Scientist: The target is an LTD domain-containing protein from a Deltaproteobacteria bacterium: MAVLAGCERAPLPLECEQIPSGAIAVTEVRGPQSGADTWGQWIEIANTTQESLGLAGLVLEIYKLDGSGRHQMVVRDHDARLDPGEYYVLGRFPPDSPPPHVDWGFEDDFSGDIYTDAVLEVRSCQQLLDRVVWRNLPSEGSLSYDGRLQPDAALNDDDANWCNDRTPSESDGGTQAGLPGTPKEANHPCE

The starting antibody Fv, with heavy (HC) and light (LC) chains, is: VH: EVQLVESGGGLVQPGGSLRLSCAASGFSILKYYMHWVRQAPGQGLEWVAYILAVGGSTSYADSVKGRFTISADTSKNTAYLQMNSLRAEDTAVYYCARLTYIRLRGRATNVFEYWGQGTLVTVSS VL: DIQMTQSPSSLSASVGDRVTITCRASQSIYDFLAWYQQKPGKAPKLLIYSADNLESGVPSRFSGSRSGTDFTLTISSLQPEDFATYYCQQNLWFSPVGTFGQGTKVEIK

Co-folded model of the target and the binder:
Amino acid sequence: MAVLAGCERAPLPLECEQIPSGAIAVTEVRGPQSGADTWGQWIEIANTTQESLGLAGLVLEIYKLDGSGRHQMVVRDHDARLDPGEYYVLGRFPPDSPPPHVDWGFEDDFSGDIYTDAVLEVRSCQQLLDRVVWRNLPSEGSLSYDGRLQPDAALNDDDANWCNDRTPSESDGGTQAGLPGTPKEANHPCE
Amino acid sequence: EVQLVESGGGLVQPGGSLRLSCAASGFSILKYYMHWVRQAPGQGLEWVAYILAVGGSTSYADSVKGRFTISADTSKNTAYLQMNSLRAEDTAVYYCARLTYIRLRGRATNVFEYWGQGTLVTVSS
Amino acid sequence: DIQMTQSPSSLSASVGDRVTITCRASQSIYDFLAWYQQKPGKAPKLLIYSADNLESGVPSRFSGSRSGTDFTLTISSLQPEDFATYYCQQNLWFSPVGTFGQGTKVEIK
């Protein structure tokens, strides 16, 4: 029996959590920044349910709008959980030493820049949980789902419910650079 | 400043109909859950219905399902409660309230931060 | 549906007393609970959200706590202006059916 060339990729983790469609929603994306930046590139998701969710084996797949450049970022923390109304941040950092605003570093899976025009799909056990599409990801700050709305996998499909978060950082003693977004926290209202 | 002003209350016979209005100012109702909460004389607060105008999501308490309809007109920045088949037990002060999403580190919660002053509905023969 | 059982239904206390009001949820609601104050003829006013966080402008004599499904509002030293009815409510964001506790009327002796 021949192994197909498309099977050369690392297999998905054996462990995955059964999560209902719509239970997780993408709420914020921070891409490449123009200028000094200590916050890095990351993607934020939220638990939209009243249940605690296990995140082990969660897959974020990013690709360009033409379907090319596909990469999978996998949560490999066996103990990862997301309680109701909480946020989880996957960032382009090493998984063993992410900064405090990042819960899981995906750099071993995908070390390139988050695309400025992209599709992002969130899956667990191959079940699609949320799909977002963006264009013109901001080079200053983050693309943010409107903080006036509850996180929702259907409402986040409407571009009118997103804005660029350019909120300045609060004082931190001078160790941070760049516009931080709201990682691991509820988003600011759009307008 | 945020203000909510209810109107349309009054005296109505059982089986009758009435439409309440909640005129909002200081914010757009489009992306806020707008609620109706009522309080019968001498009694506690009872949630009635909500609408989220973006997406058109609505929900109703079991005591009013099939009789009450909540709606919104974003061009007038006003939410409405159409009350049909009114009963004596619907007698109450009806409050309009805005659900506000409050940020906390690691958590988010919704609260009724802003309330109108209420409009009285009396259902009596 | 989530039921919110509030106790007592009323109490009398003197200025300066410590007052405790409780609210029990019929199932786990984590810390998704708010407390409201309502004075006669007025709309409710938010006091506490997420079980133990004071709303801006609320005096520090008010505090909230949670133990499992039991929630407590405490007024550490009752003032004349605290004469009101207090309601707990499970947050509607996670439930389409909003439920309030039945209220606790605080009367000053």
């Amino acid at each position: 029996m021949a192994v197909l060339a498309g099977c050369e990729r690392a297999p998905l983790p054996l462990e995955c959590e059964q999560i209902p469609s719509g239970a997780i929603a993408v709420t914020e994306v921070r891409g490449p920044q123009s200028g000094a930046d200590t916050w890095g590139q990351w993607i934020e998701i939220a638990n939209t349910t009243q249940e605690s969710l296990g995140l082990a084996g969660l897959v974020l797949e990013i690709y360009k709008l033409d379907g090319s450049g596909r990469h999978q970022m996998v949560v490999r923390d066996h103990d990862a959980r997301l309680d109701p109304g909480e946020y989880y941040v996957l960032g382009r950092f090493p998984p063993d030493s992410p900064p405090p605003h990042v819960d899981w570093g995906f750099e071993d899976d995908f070390s390139g820049d988050i695309y400025t025009d992209a599709v992002l799909e969130v899956r667990s056990c191959q079940q699609l949980l949320d799909r977002v599409v963006w264009r013109n990801l901001p080079s200053e700050g983050s693309l943010s789902y409107d903080g006036r709305l509850q996180p929702d996998a259907a409402l986040n499909d409407d571009d009118a419910n997103w804005c660029n978060d350019r909120t300045p950082s609060e004082s931190d003693g001078g160790t941070q650079a760049g516009l931080p977004g709201t990682p691991k926290e509820a988003n600011h209202p759009c307008e | 400043e945020v203000q909510l002003v209810e109107s349309g209350g009054g005296l109505v016979q059982p089986g009758g109909s009435l439409r309440l209005s909640c005129a909002a100012s200081g914010f757009s109702i489009l992306k806020y859950y707008m609620h109706w909460v009522r309080q019968a004389p001498g009694q506690g607060l009872e949630w009635v219905a909500y609408i989220l105008a973006v997406g058109g999501s609505t929900s109703y308490a079991d005591s009013v399902k099939g009789r009450f309809t909540i709606s919104a007109d974003t061009s007038k920045n006003t939410a409405y409660l159409q009350m049909n088949s009114l009963r004596a037990e619907d007698t109450a002060v009806y409050y309009c309230a805005r659900l506000t999403y409050i940020r906390l580190r690691g958590r988010a919660t919704n609260v009724f931060e802003y309330w109108g002053q209420g409009t009285l509905v009396t259902v009596s023969s | 549906d989530i039921q919110m059982t509030q106790s007592p239904s009323s109490l009398s206390a003197s200025v300066g007393d410590r007052v405790t009001i409780t609210c029990r949820a019929s199932q786990s609601i984590y810390d998704f609970l708010a407390w409201y104050q309502q004075k006669p003829g007025k709309a409710p006013k938010l006091l506490i959200y997420s079980a133990d966080n004071l709303e801006s402008g609320v005096p520090s004599r008010f505090s909230g706590s949670r133990s499992g499904t039991d929630f407590t509002l405490t007024i550490s030293s009752l003032q004349p202006e605290d004469f009101a009815t207090y309601y707990c409510q499970q947050n509607l964001w996670f439930s389409p059916v909003g439920t309030f506790g039945q209220g606790t009327k605080v009367e000053i002796k």

Where does it sit?

Colleague: Mostly on target loops. Numbering is sequential along each chain, and residues without an HC or LC label are the target's. HC CDR1 and CDR2 meet the stretch around Arg148, HC CDR3 reaches Glu86, Tyr87 and Lys184 to Ala186, and LC aromatics cover Pro84 and Gly85. All structures and binding effects here are computed, not measured.

Scientist: The first step is HC R103Y/R107D. What happens?

Colleague: HC Arg103 forms a salt bridge with Glu185 and hydrogen bonds to the Ala186 backbone, while HC Arg107 pairs with Glu86. Predicted binding is much weaker, with no reliable pose. Removing two positive charges and adding an acid near these glutamates is a plausible cause.

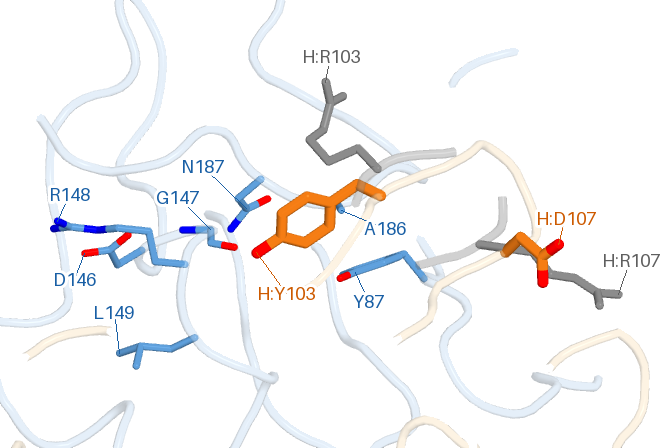
HC R103Y/R107D laid onto the starting pose near Tyr87, Arg148 and Ala186, with old side chains gray, new ones orange and target residues blue. Dashes in these pictures mark polar contacts in a single prediction; the text follows the consensus of the predictions, so the two can differ.

Scientist: And HC G106E/N110G?

Colleague: HC Gly106 makes a backbone hydrogen bond with Lys184, and HC Asn110 grazes Gln150. Predicted affinity decreases sharply. The model cannot place this variant confidently, so contacts offer no explanation.

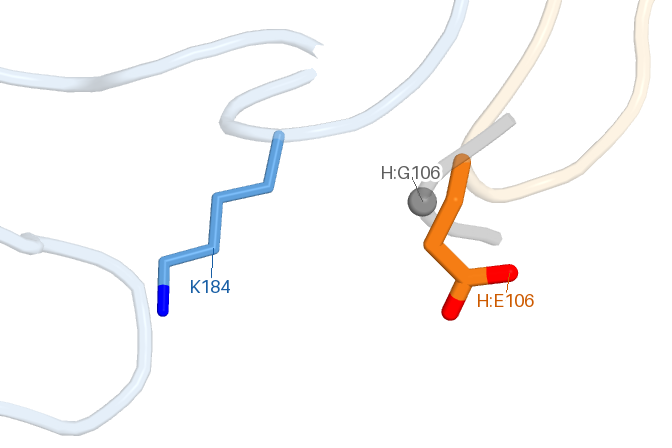
HC G106E beside Lys184.

Scientist: What about LC F94K/S95K?

Colleague: In CDR3, LC Phe94 rests against Gln50 and Gly85, while LC Ser95 has no steady partner. Predicted binding is reduced. LC Lys94 meets Thr48, LC Lys95 brushes Gln50, and HC Gly106 loses its bond to Lys184. Neither lysine finds an acid, so their charge may go uncompensated.

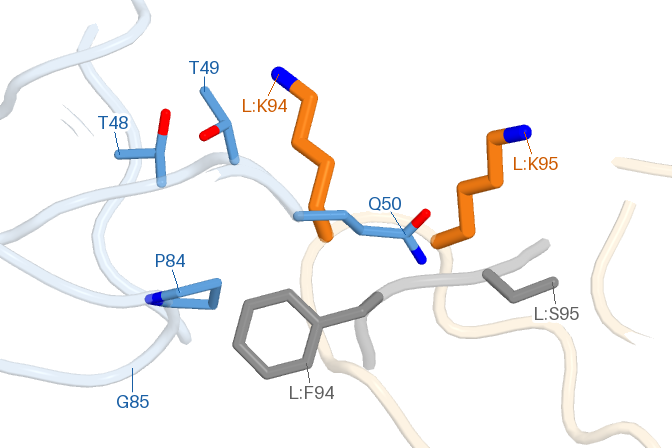
LC F94K/S95K near Thr48, Gln50 and Gly85.

Scientist: How does HC Y101I/G106R fare?

Colleague: HC Tyr101 hydrogen bonds to Tyr87 and lies against Pro151; HC Gly106 holds Lys184 through its backbone. The pair is predicted to strengthen binding and becomes the baseline. HC Ile101 settles against Leu149 and Gln150. HC Arg106 makes backbone bonds with both Lys184 and Tyr87 and reaches the target's Asp103. That salt bridge and the nonpolar packing may outweigh repulsion from nearby Lys184, though the two contributions cannot be separated.

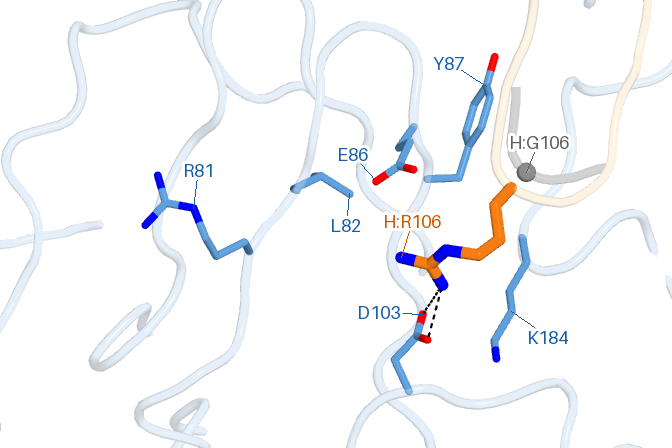
HC G106R among the target's Tyr87, Asp103 and Lys184.

Scientist: From there, HC L52A/I101V?

Colleague: HC Leu52, in CDR2, and HC Ile101 both contact Leu149. Predicted binding is far weaker, and the pose becomes uncertain. Both substitutions shorten side chains, perhaps leaving that hydrophobic patch poorly covered.

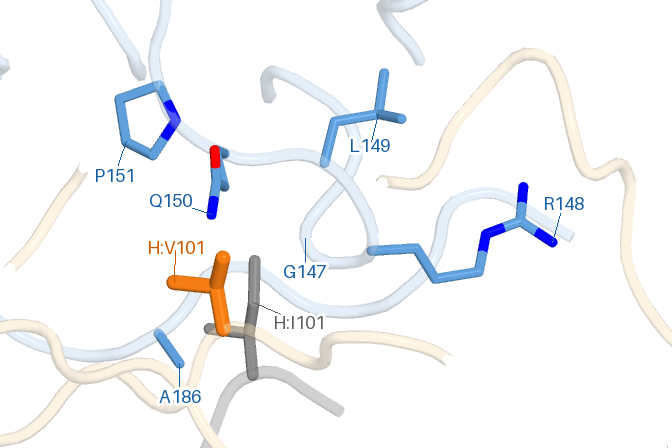
HC I101V near Leu149, Gln150 and Pro151.

Scientist: Next, HC G55M with LC L92V?

Colleague: HC Gly55 just reaches Leu155, and LC Leu92 leans on Gln50. The variant scores far below the baseline in the prediction. With no dependable pose, crowding by methionine or lost reach with valine remain guesses.

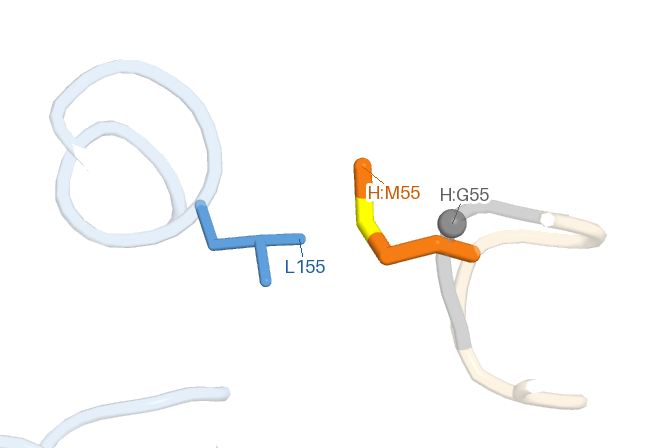
HC G55M beside Leu155.

Scientist: And HC L104V with LC F94L?

Colleague: HC Leu104 skims Lys184 and Glu185; LC Phe94 now lies against Gln150. Predicted binding is essentially unchanged, so the baseline stays. HC Val104 has no lasting contact, while LC Leu94 meets Thr48 and bonds to Gln150 through its backbone. HC Arg106 gains a hydrogen bond to Tyr87 as HC Asn110 loses one to Gln150, so gains and losses may cancel.

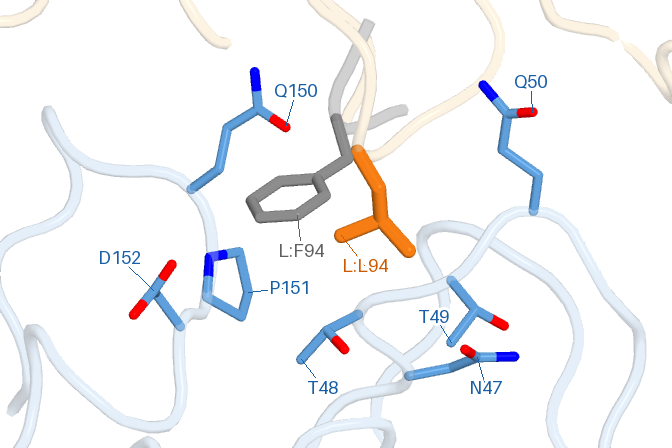
LC F94L near Thr48 and Gln150.

Scientist: What does HC R106G with LC F94Y do?

Colleague: HC Arg106 engages the target's Tyr87, Asp103 and Lys184, and LC Phe94 contacts Gln150. Predicted affinity decreases greatly. HC Gly106 only brushes its neighbours, and LC Tyr94 lies along Thr48 to Gln50. Losing the salt bridge and backbone bonds probably matters, but the tyrosine could contribute too.

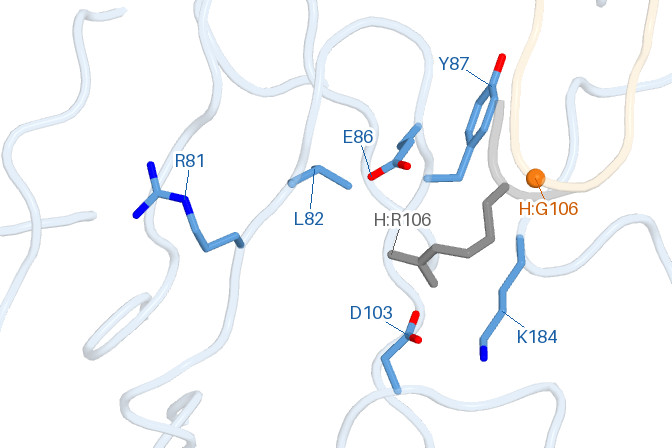
HC R106G near the target's Tyr87, Asp103 and Lys184.

Scientist: How about HC K31R/R103E?

Colleague: HC Lys31 pairs with Asp146, hydrogen bonds to Asn161 and the Ala160 backbone, and lies against Arg148 and Leu149. HC Arg103 contacts Ala186 and His188. Predicted binding is strongly reduced. HC Arg31 keeps the lysine's contacts, but HC Glu103 sits near Glu185, and HC Arg106 loses its backbone bond with Lys184. Repulsion between the glutamates is the likelier explanation.

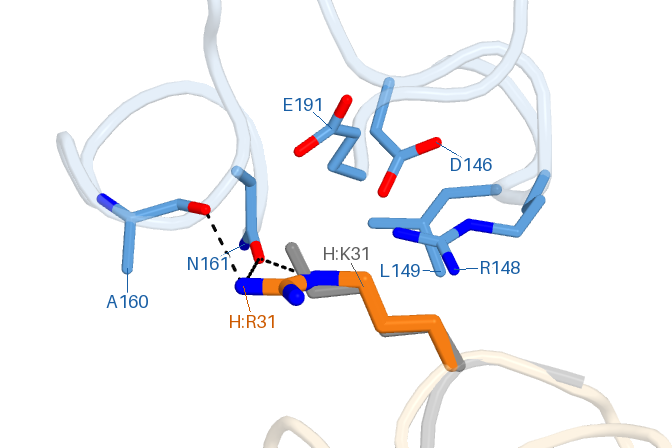
HC K31R among Asp146, Arg148, Ala160 and Asn161.

Scientist: Then HC R103P with LC F94Q?

Colleague: These replace the arginine bonded to the Ala186 backbone and the phenylalanine against Gln150. Predicted binding is improved, and both substitutions join the baseline. HC Pro103 only grazes Ala186, and HC Asn110 loses its Gln150 bond. LC Gln94 fits against Thr48 and Gln150 and hydrogen bonds to the Pro151 backbone. Its amide may suit this polar spot, while proline may stiffen the loop. Evidently HC position 103 can do without a positive charge.

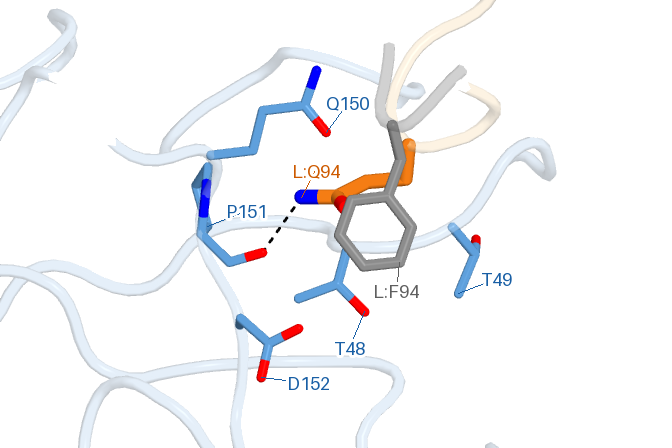
LC F94Q among Thr48, Gln150 and Pro151.

Scientist: What follows from HC F112M with LC Q94Y?

Colleague: HC Phe112 has no regular target contact; LC Gln94 touches Thr48, Gln150 and Pro151. This is predicted to weaken binding. HC Met112 also stays clear of the target. LC Tyr94 contacts Thr48 and Thr49 but lacks the Pro151 bond, which may explain the decline even though LC Trp93 gains a bond to Gln150.

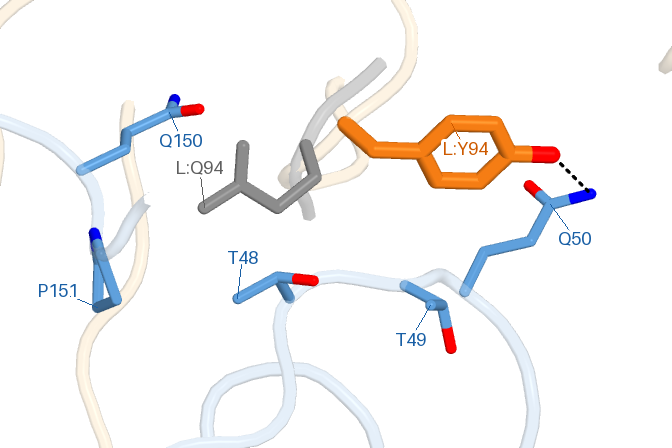
LC Q94Y near Thr48, Thr49 and Pro151.

Scientist: And HC Y32R/Y33F?

Colleague: HC Tyr32 lies against Arg148, and HC Tyr33 against Gln150. Predicted affinity decreases markedly. HC Arg32 still meets Arg148, whereas HC Phe33 loses steady contact. Adjacent positive charges and the missing hydroxyl could each be costly.

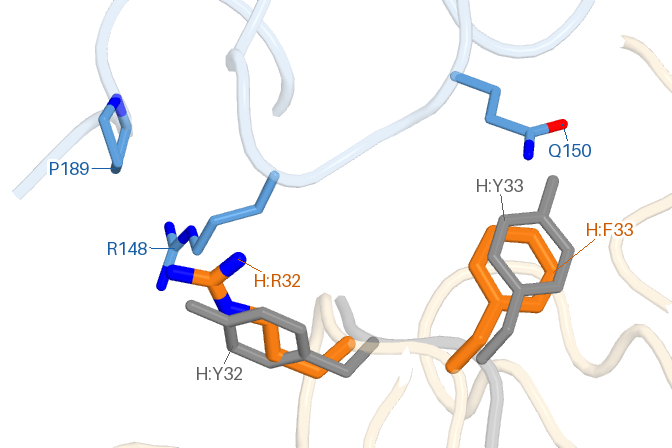
HC Y32R/Y33F near Arg148 and Gln150.

Scientist: What about HC Y32W/A108G?

Colleague: HC Tyr32 contacts Arg148; HC Ala108 makes a backbone bond with Gly85 and rests on Tyr87. Predicted binding is much weaker. HC Trp32 retains Arg148, but HC Gly108 loses the bond and most of the packing. A looser CDR3 may be responsible, despite gains elsewhere such as HC Arg107 pairing with Glu86.

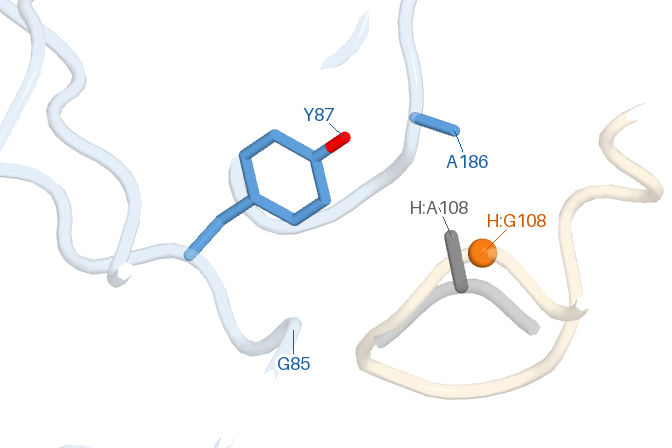
HC A108G near Gly85 and Tyr87.

Scientist: How does HC Y32D with LC S95Y compare?

Colleague: HC Tyr32 has its ring against Arg148, and LC Ser95 brushes Gln50. The predicted result scores below the baseline. HC Asp32 forms a salt bridge with Arg148, LC Tyr95 still only brushes Gln50, and LC Gln94 loses its Pro151 bond. The new charge pair may not repay the lost ring and hydrogen bond.

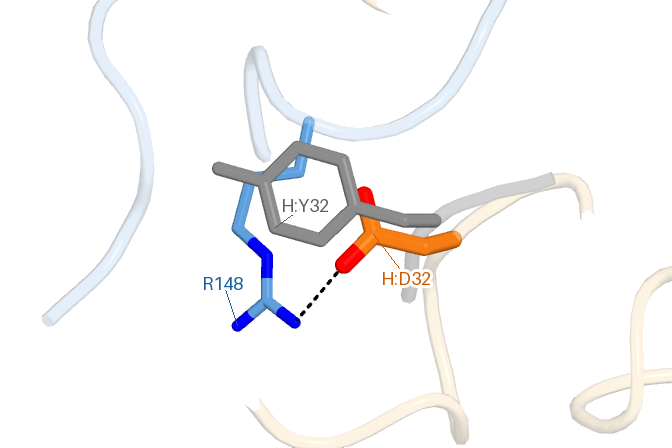
HC Y32D beside Arg148.

Scientist: And HC K31Y with LC Y30H?

Colleague: HC Lys31 links Asp146, Ala160 and Asn161, while LC Tyr30 covers Asp83 and Pro84. Predicted binding is greatly reduced. HC Tyr31 keeps only the packing against Arg148 and Leu149, and LC His30 only Pro84. The lost polar network is the likeliest cause, though histidine also covers less surface.

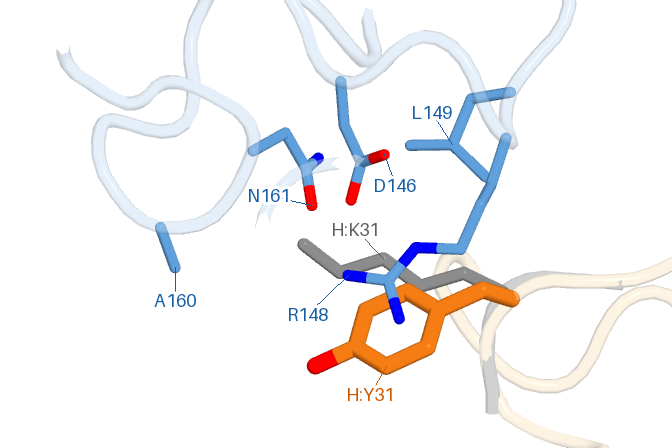
HC K31Y among Asp146, Arg148, Ala160 and Asn161.

Scientist: What happens with LC F32L/S95N?

Colleague: LC Phe32 rests on Pro84, and LC Ser95 grazes Gln50. Predicted affinity decreases. LC Leu32 scarcely reaches Pro84, and LC Asn95 remains marginal. Neighbours shift too: LC Leu92 gains Pro84, but LC Trp93 loses its Asn47 bond and LC Gln94 its hold on Gln150 and Pro151. A flat ring probably fits the proline better.

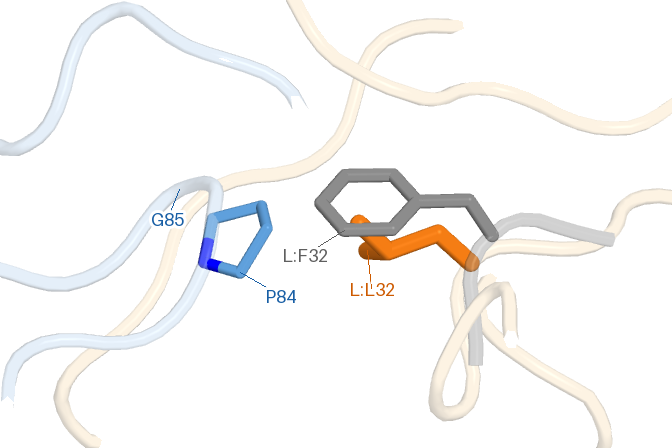
LC F32L near Pro84 and Gly85.

Scientist: Which design is best overall?

Colleague: The one carrying HC Y101I/R103P/G106R and LC F94Q. Its predicted binding is far stronger than the start's, and its interface is modelled confidently: VH: EVQLVESGGGLVQPGGSLRLSCAASGFSILKYYMHWVRQAPGQGLEWVAYILAVGGSTSYADSVKGRFTISADTSKNTAYLQMNSLRAEDTAVYYCARLTIIPLRRRATNVFEYWGQGTLVTVSS VL: DIQMTQSPSSLSASVGDRVTITCRASQSIYDFLAWYQQKPGKAPKLLIYSADNLESGVPSRFSGSRSGTDFTLTISSLQPEDFATYYCQQNLWQSPVGTFGQGTKVEIK

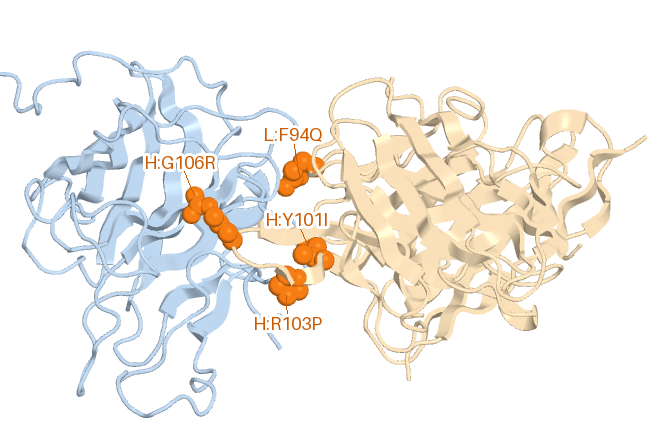
The final complex, with the target pale blue, the binder pale orange and side chains that differ from the start as orange spheres.

Scientist: So what does this target want from a binder?

Colleague: The substitutions came in pairs, so individual roles are inferred. The predictions favor positive side chains that reach target acids: HC Lys31 to Asp146, and HC Arg106 to Asp103. They favor full-sized hydrophobic residues, HC Leu52 and HC Ile101, against Leu149, with HC Tyr32 and HC Tyr33 against Arg148 and Gln150. In HC CDR3, they support keeping the backbone bonds of HC Arg106 and HC Ala108 and accept proline at 103. LC Tyr30, LC Phe32 and LC Trp93 supply rings around Pro84, and LC Gln94 offers an amide to the Pro151 backbone.

They disfavor acids near Glu86 or Glu185, trimming the side chains that cover Leu149 or Pro84, and lysine or tyrosine at LC position 94.